Engineer: The target is a DUF6471 domain-containing protein from Cellvibrionaceae.

Target sequence: MSERYKDPVMQEVIRRTIRAAMVEENIGYRELSDRLAKAGVQQKESTLRTKISTGIMTSSLFLHLLHATKVRTLDMAALMMKYQNLSDEIMDD

Starting binder sequence: SELDEFFKRFMERMENYLAKLAGLSEEKKEEINDFLENNKGAIAFFLFYIVKAAEENELTEEEVEEEVEELFDAAEEILARIAESD

The two are predicted to dock like this:
Amino acid sequence: MSERYKDPVMQEVIRRTIRAAMVEENIGYRELSDRLAKAGVQQKESTLRTKISTGIMTSSLFLHLLHATKVRTLDMAALMMKYQNLSDEIMDD
Amino acid sequence: SELDEFFKRFMERMENYLAKLAGLSEEKKEEINDFLENNKGAIAFFLFYIVKAAEENELTEEEVEEEVEELFDAAEEILARIAESD
Repeated sequence: MSERYKDPVMQEVIRRTIRAAMVEENIGYRELSDRLAKAGVQQKESTLRTKISTGIMTSSLFLHLLHATKVRTLDMAALMMKYQNLSDEIMDD
Repeated sequence: SELDEFFKRFMERMENYLAKLAGLSEEKKEEINDFLENNKGAIAFFLFYIVKAAEENELTEEEVEEEVEELFDAAEEILARIAESD
């Protein structure tokens, strides 16, 4: 079984987290691609747009994106609450 | 908890990796510590996800270890880049 493609809730959490980080750092996808390339991570601007807009990416790429966007401290409790809230919305009985 | 055990593994692995790096300037040491402090929440969150997926039988034990290793490898790659470059 492969990882994240089975969990749209996680994909949404990833998407929102990276988009917020890009806004906070005030950078677009071109600058993000350049920063990743300097770190040895080859991701074309068009590929980044797709991966970030869908939230479909490896945990490895996500961590590199957090580093590239200079995310300071992610609050784990806030991330877990976001996950649970989205899970309730999507999985509503 | 299992999440706590994985997080302890992460911290031990990072410390062991750093102990093997020679010739780090104080500036590089500070950058590495900043990375670890800034991202430990994200690491813990991904470990939570991996543990949750295993508990829900969406990941096998082998897949759990592969995901954990991939995450830790990414952290080491970032540390290596900090240690090597400006």

Analyst: All structures and binding outcomes here are computed predictions, not measurements.

Engineer: In the first round, does changing the binder's E to I at position 58 and A to L at position 75 hurt or help binding?

Analyst: It is predicted to hurt badly. E58, in a loop, only grazes the target's M1, and A75, on helix 3, only grazes its L63. The mutant has no reliable modelled placement, and such slight starting contacts don't explain why. The starting design remains the current lead.

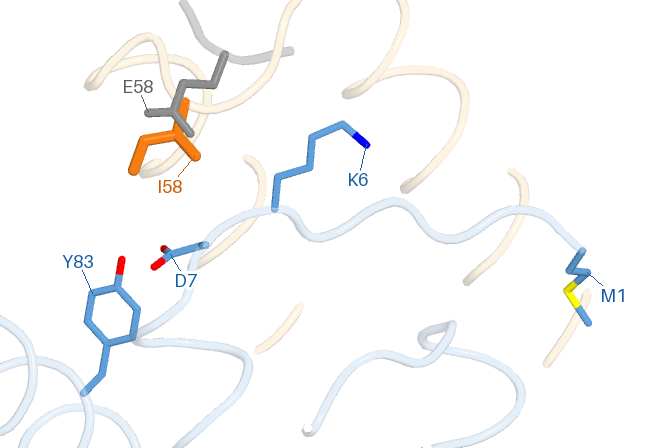
E to I at binder position 58 with target M1, K6, D7 and Y83, showing the old side chain in gray, the new in orange and target residues in blue. Dashes in these pictures mark polar contacts in a single prediction; the text follows the consensus of the predictions, so the two can differ.

Engineer: Do F to H at position 45 and E to V at position 77 tighten or loosen the complex?

Analyst: They loosen the modelled complex sharply, leaving no dependable pose. F45, on helix 2, sits against the target's M10, V13, L79, M80 and Y83, while E77, on helix 3, hydrogen-bonds to its H64. Polar histidine may suit that greasy patch poorly, and valine cannot make the hydrogen bond. Both are dropped.

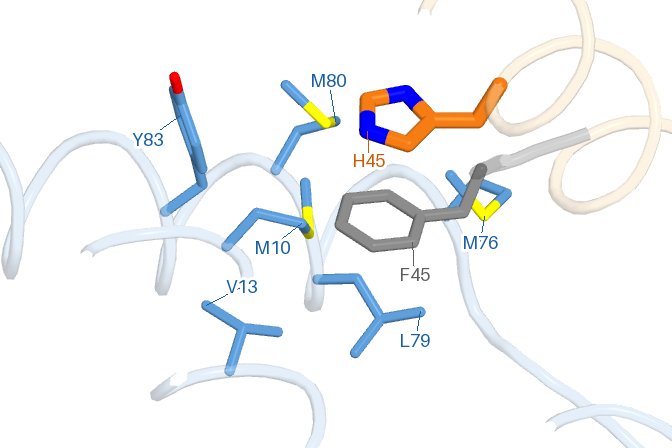
F to H at binder position 45, with target M10, V13, L79, M80 and Y83.

Engineer: Is I to R at position 78 an upgrade?

Analyst: No, it is a large predicted downgrade. I78, on helix 3, rests against the target's L63, H64 and H67. With arginine, the binder finds no convincing placement, probably because a long, charged side chain fits badly where a compact hydrophobic one packed. Isoleucine stays.

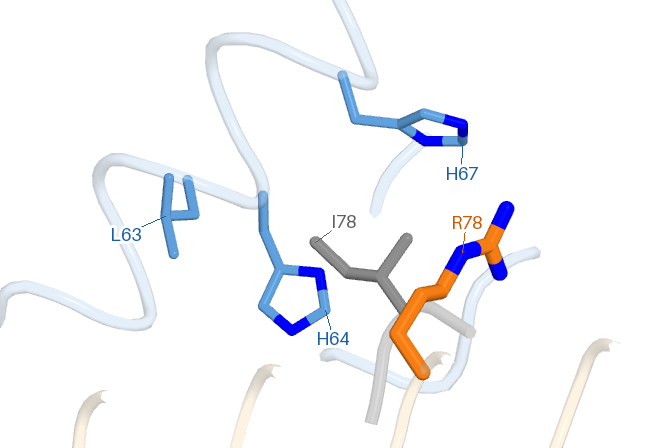
I to R at binder position 78, with target L63, H64 and H67.

Engineer: Do F to I at position 45 and L to V at position 59 improve affinity?

Analyst: No, predicted affinity drops steeply, and the pose becomes uncertain. The binder's L59 is a loop residue that only brushes the target's M1. Isoleucine keeps position 45 hydrophobic, so its patch may need phenylalanine's broad ring as well, though the mutations aren't tested separately. Neither is kept.

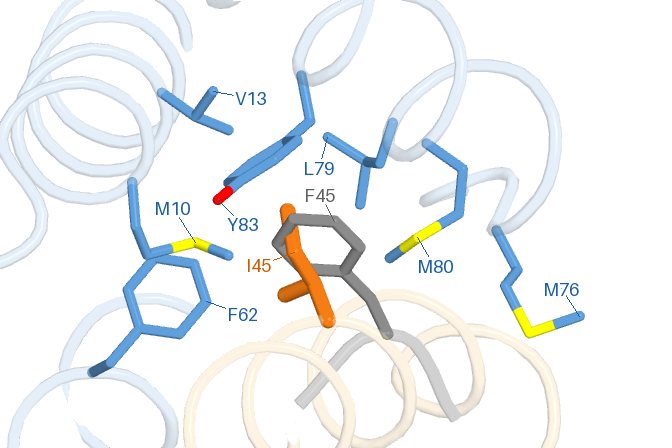
F to I at binder position 45, with target M10, V13, F62, L79, M80 and Y83.

Engineer: Is E to D at position 67 bad news for binding?

Analyst: No, good news: predicted binding rises. On helix 3, E67 forms a salt bridge with the target's R4. The shorter aspartate instead hydrogen-bonds to and lies against the target's Y5, and the binder's I50 and A53 also meet that tyrosine. Some packing shifts elsewhere, including a lost contact with target M1, but the shorter acid seems to let the binder settle around Y5. This becomes the current lead.

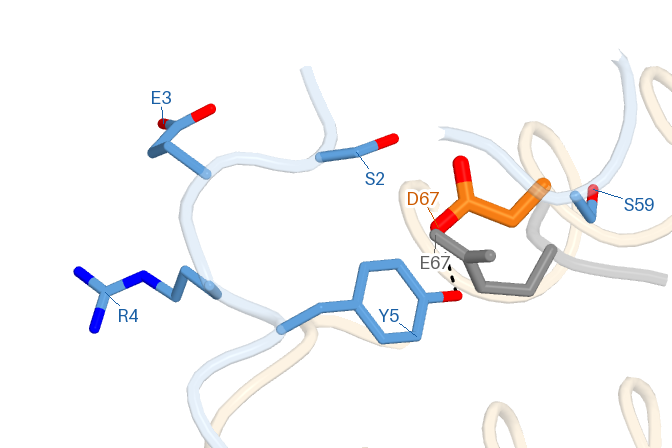
E to D at binder position 67, with target R4, Y5 and S59.

Engineer: Can Y to F at position 49 and E to A at position 63 be regarded as beneficial?

Analyst: No, they are predicted to be highly detrimental. Y49, on helix 2, contacts the target's Y5, M10 and I14, while E63, on helix 3, hardly reaches its R4. The mutant lacks a trustworthy pose. Losing the tyrosine hydroxyl or the negative charge could matter, but the contacts don't settle it. The current lead stands.

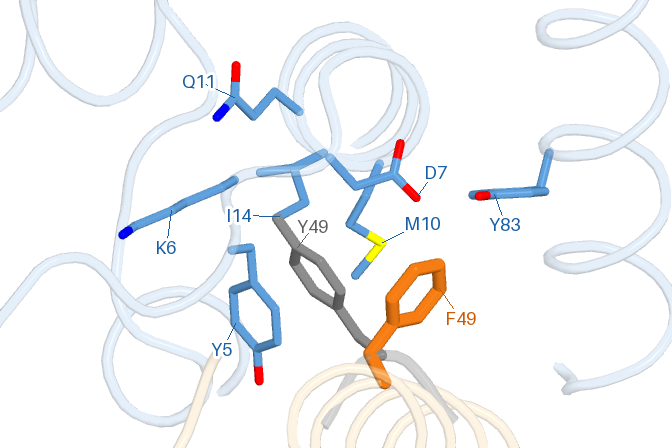
Y to F at binder position 49, with target Y5, D7, M10 and I14.

Engineer: Does A to F at position 44 hurt or help?

Analyst: It hurts predicted binding. Either side chain at this helix 2 position touches the target's M76. With the ring there, binder F46 gains target M10, but F45 loses M76 and I50 loses target Y5. The bulk may displace its neighbours without reaching anything new, so alanine stays.

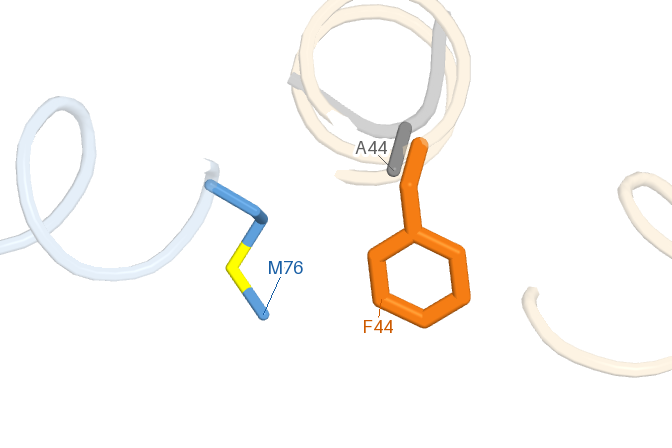
A to F at binder position 44, with target M76.

Engineer: What do F to W at position 48 and E to Q at position 63 do to the complex?

Analyst: They tighten it in the model. On helix 2, F48 covers the target's M80 and Y83, and the larger tryptophan extends to M76. Q63 now leans on the target's R4. Binder Y49 also gains a hydrogen bond to target D7, although binder K52 loses its salt bridge there. Broader hydrophobic coverage is a plausible reason, but neither mutation earns sole credit. Both enter the current lead.

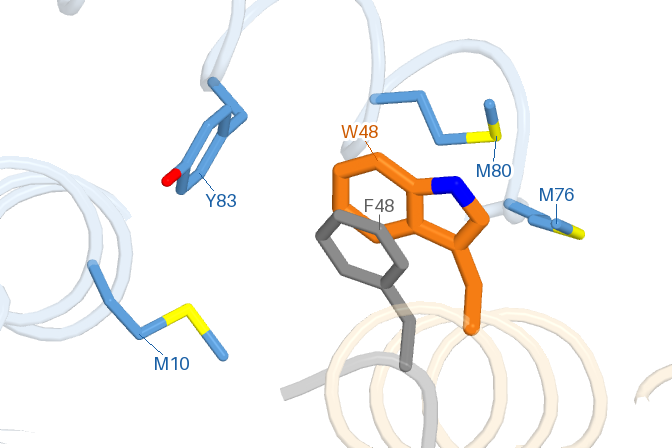
F to W at binder position 48, with target M10, M76, M80 and Y83.

Engineer: Are K to R at position 52 and E to D at position 66 an upgrade?

Analyst: No, more of a predicted sidegrade. K52, on helix 2, lies against the target's Y83, which arginine only skims. On helix 3, shortening E66 removes its salt bridge with the target's R4. Both charges are preserved, and these contacts appear to be dispensable. The current lead is unchanged.

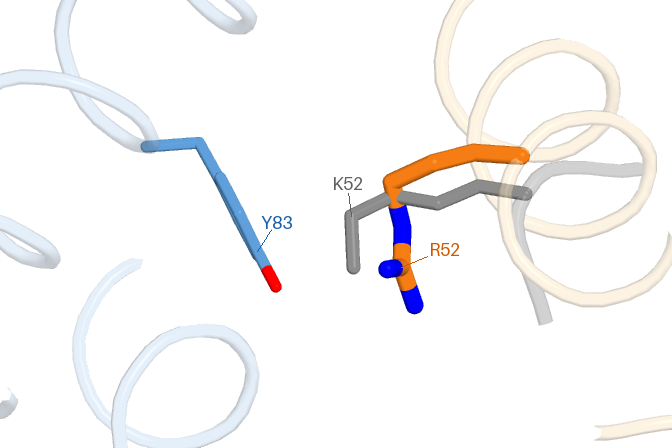
K to R at binder position 52, with target Y83.

Engineer: Does affinity improve with L to F at position 3 and F to E at position 46?

Analyst: No, computed affinity falls a long way. Position 3, on helix 1, scarcely meets the target's M76 either way. F46, on helix 2, packs against the target's M10 and F62. Glutamate keeps F62 and hydrogen-bonds to target S59, but loses M10. A charge beside these hydrophobic residues is probably costly, though position 3 could contribute. Both are discarded.

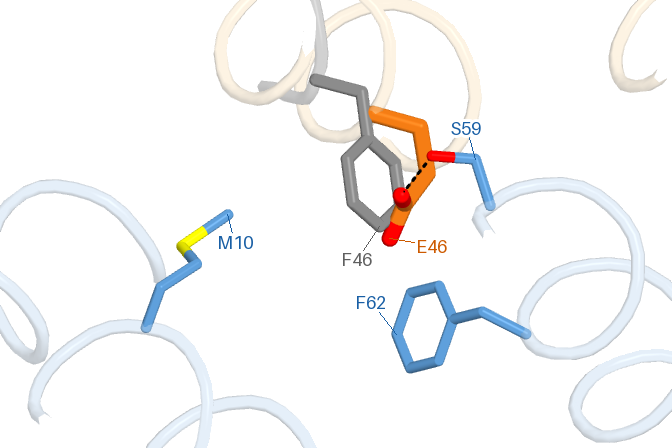
F to E at binder position 46, with target M10, S59 and F62.

Engineer: Are I to M at position 43 and Y to N at position 49 bad news?

Analyst: Yes, predicted binding suffers greatly. Position 43, on helix 2, touches the target's L63 before and after. Asparagine at 49 hydrogen-bonds to the target's Y5 and D7 but no longer reaches Y83, and binder D67 loses its hydrogen bond to Y5. Polar contacts may be no substitute for the ring, although methionine could share the blame. Neither carries forward.

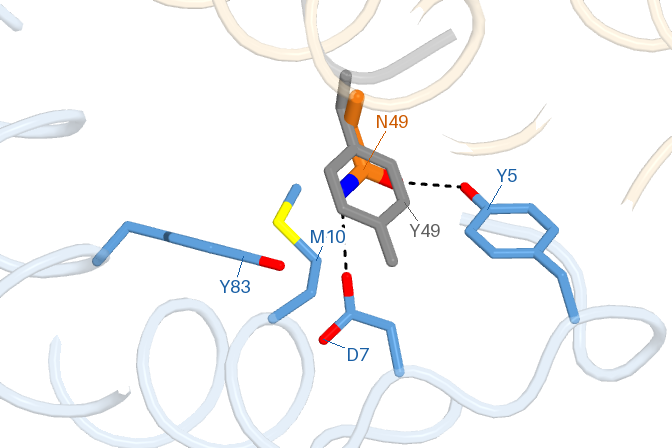
Y to N at binder position 49, with target Y5, D7, M10 and Y83.

Engineer: Is E to A at position 77 beneficial?

Analyst: No, it is about inconsequential in the prediction. E77 rests on the target's H64, and alanine makes no lasting contact. That interaction apparently adds little, which points suspicion in the second round toward position 45, though valine and alanine need not behave alike. The current lead keeps E77.

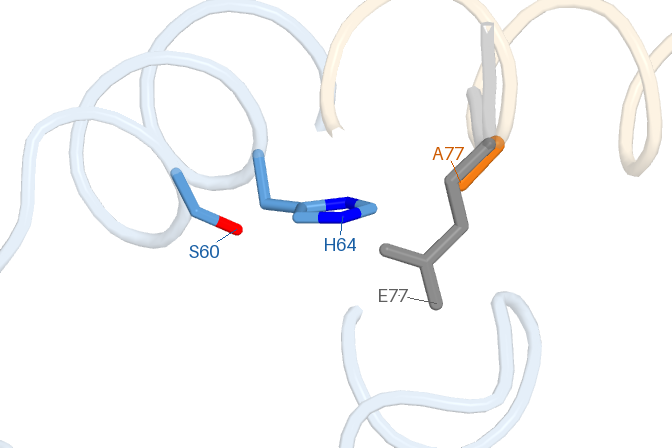
E to A at binder position 77, with target S60 and H64.

Engineer: Do N to D at position 38 and F to Y at position 46 hurt or help?

Analyst: They help predicted binding. Position 38, on helix 2, stays against the target's R72, where a negative charge may be welcome, though no salt bridge appears. Tyrosine at 46 keeps the target's M10 and F62 and adds S59, so it may suit a hydrophobic site with a polar edge. Their separate effects are unknown, and both join the current lead.

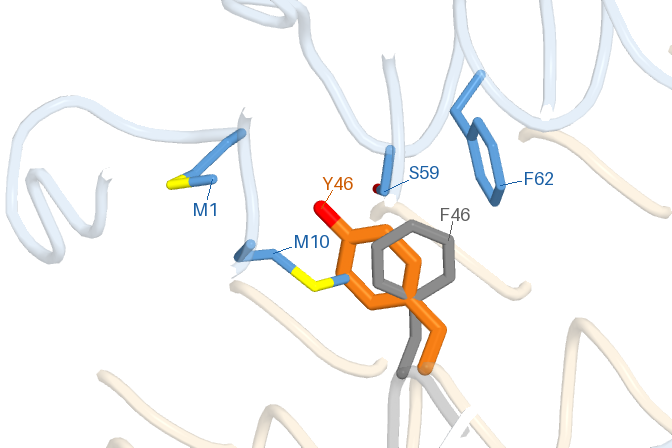
F to Y at binder position 46, with target M10, S59 and F62.

Engineer: Is the complex tighter or looser with L to S at position 71 and E to I at position 77?

Analyst: Much looser in the model, with no credible pose. L71, on helix 3, lightly touches the target's S59 and L63, and E77 hydrogen-bonds to its H64. Since alanine is tolerated at 77, losing leucine is the likelier cause, but isoleucine isn't cleared. Both are set aside.

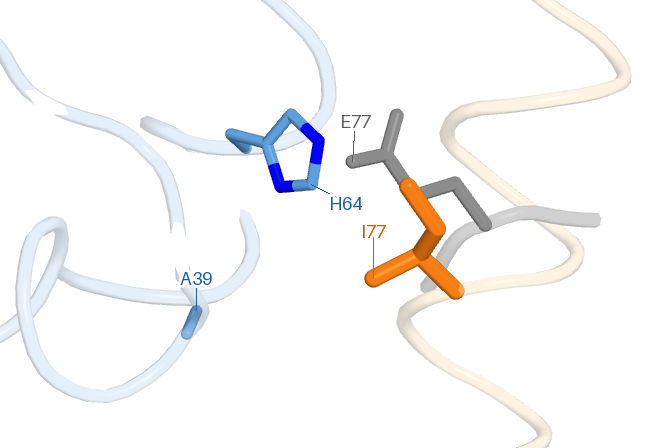
E to I at binder position 77, with target A39 and H64.

Engineer: Would D to L at position 67 and L to Q at position 71 be an upgrade?

Analyst: No, a severe predicted downgrade, and the binder's placement is unresolved. In the current lead, D67 both salt-bridges to the target's R4 and hydrogen-bonds to its Y5. Leucine can do neither, while glutamine makes position 71 polar. Either could be responsible, and neither is retained.

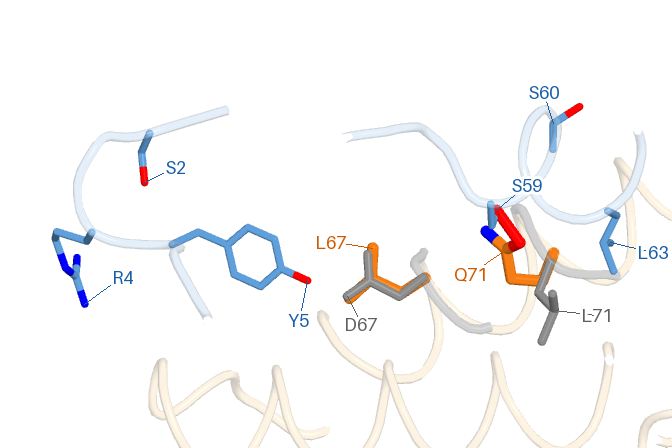
D to L at binder position 67 and L to Q at position 71, with target R4, Y5, S59 and L63.

Engineer: Do Y to R at position 46 and D to E at position 67 raise affinity?

Analyst: No, expected affinity drops sharply. Like glutamate earlier, arginine at 46 hydrogen-bonds to the target's S59 but loses M10, suggesting that neither charge replaces a ring. E67 gives up the target's R4 and Y5 for M1, undoing an earlier gain. Both probably cost something, and the current lead holds.

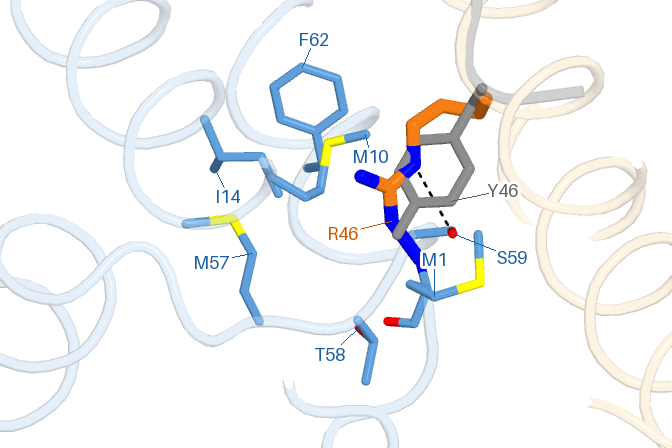
Y to R at binder position 46, with target M10, S59 and F62.

Engineer: Is L to N at position 71 bad news?

Analyst: Yes, predicted binding suffers heavily, and no reliable pose emerges. Leucine's light contact with the target's S59 and L63 doesn't explain so large an effect. It may support the binder's own helix packing or keep water from the interface, which would also fit the serine and glutamine results. L71 stays.

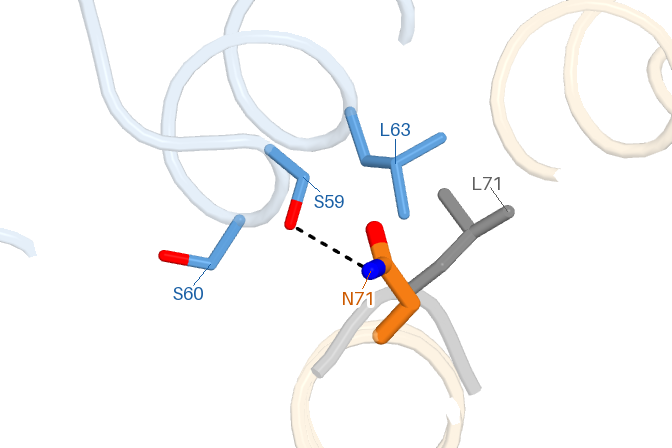
L to N at binder position 71, with target S59, S60 and L63.

Engineer: Can Y to M at position 49 and A to E at position 75 be considered beneficial?

Analyst: No, they are strongly detrimental in the model. Methionine keeps the target's M10 and adds I14, but loses Y5, Y83 and the hydrogen bond to D7. Binder F45 loses target M80 and Y83, and binder E56 comes near the like-charged D7. Position 75 still only grazes target L63. Tyrosine may be needed for both ring and hydroxyl, though every replacement comes with a second mutation. Both are left out.

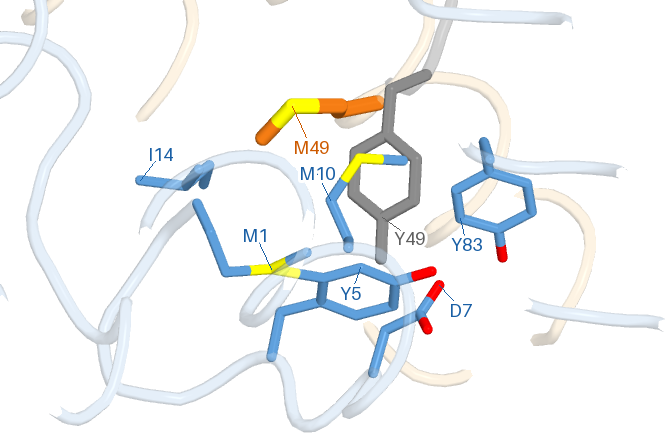
Y to M at binder position 49, with target Y5, D7, M10, I14 and Y83.

Engineer: Do Y to K at position 17 and R to F at position 81 hurt or help?

Analyst: They help, by the prediction. Position 17, on helix 1, has no steady target contact either way. R81, on helix 3, hydrogen-bonds to the backbone of the target's A39. Phenylalanine gives that up but spreads across the target's K38, A39 and H67, while binder L71 settles against target S59 and L63. The wider packing plausibly helps, although an indirect effect of K17 is possible. Both go into the current lead.

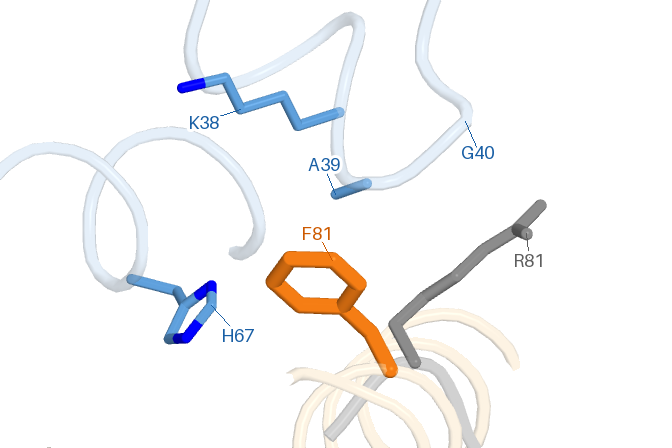
R to F at binder position 81, with target K38, A39 and H67.

Engineer: Which design is best overall?

Analyst: That one, with a confidently modelled interface and far better predicted binding than the start. It carries Y to K at position 17, N to D at 38, F to Y at 46, F to W at 48, E to Q at 63, E to D at 67 and R to F at 81.

Final binder sequence: SELDEFFKRFMERMENKLAKLAGLSEEKKEEINDFLEDNKGAIAFYLWYIVKAAEENELTEEQVEEDVEELFDAAEEILAFIAESD

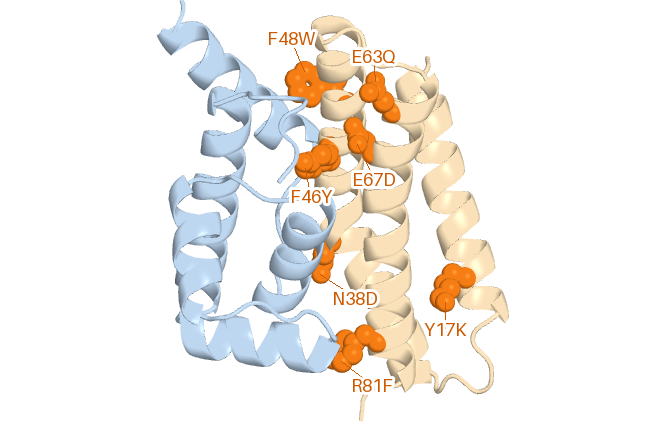
The whole final complex, with the target in pale blue, the binder in pale orange and side chains that differ from the start as orange spheres.

Engineer: What does this target want from a binder?

Analyst: The predictions favor aromatic side chains along helix 2. The binder's F45 and W48 cover the target's hydrophobic patch around M76, M80 and Y83, Y46 meets its M10, S59 and F62, and Y49 combines packing with a hydrogen bond to its D7. On helix 3, they favor a short acid at 67 for the target's R4 and Y5, leucine at 71, isoleucine at 78 against the target's L63, H64 and H67, and probably a ring at 81. Positions 52, 66 and 77 tolerate some change.

Single mutations argue against bulk at 44, a polar residue at 71 and arginine at 78. Paired mutations, with less certainty, argue against a charge at 46 and against replacing F45 or Y49. Above all, the predictions disfavor trading aromatic packing on helix 2 for a new hydrogen bond.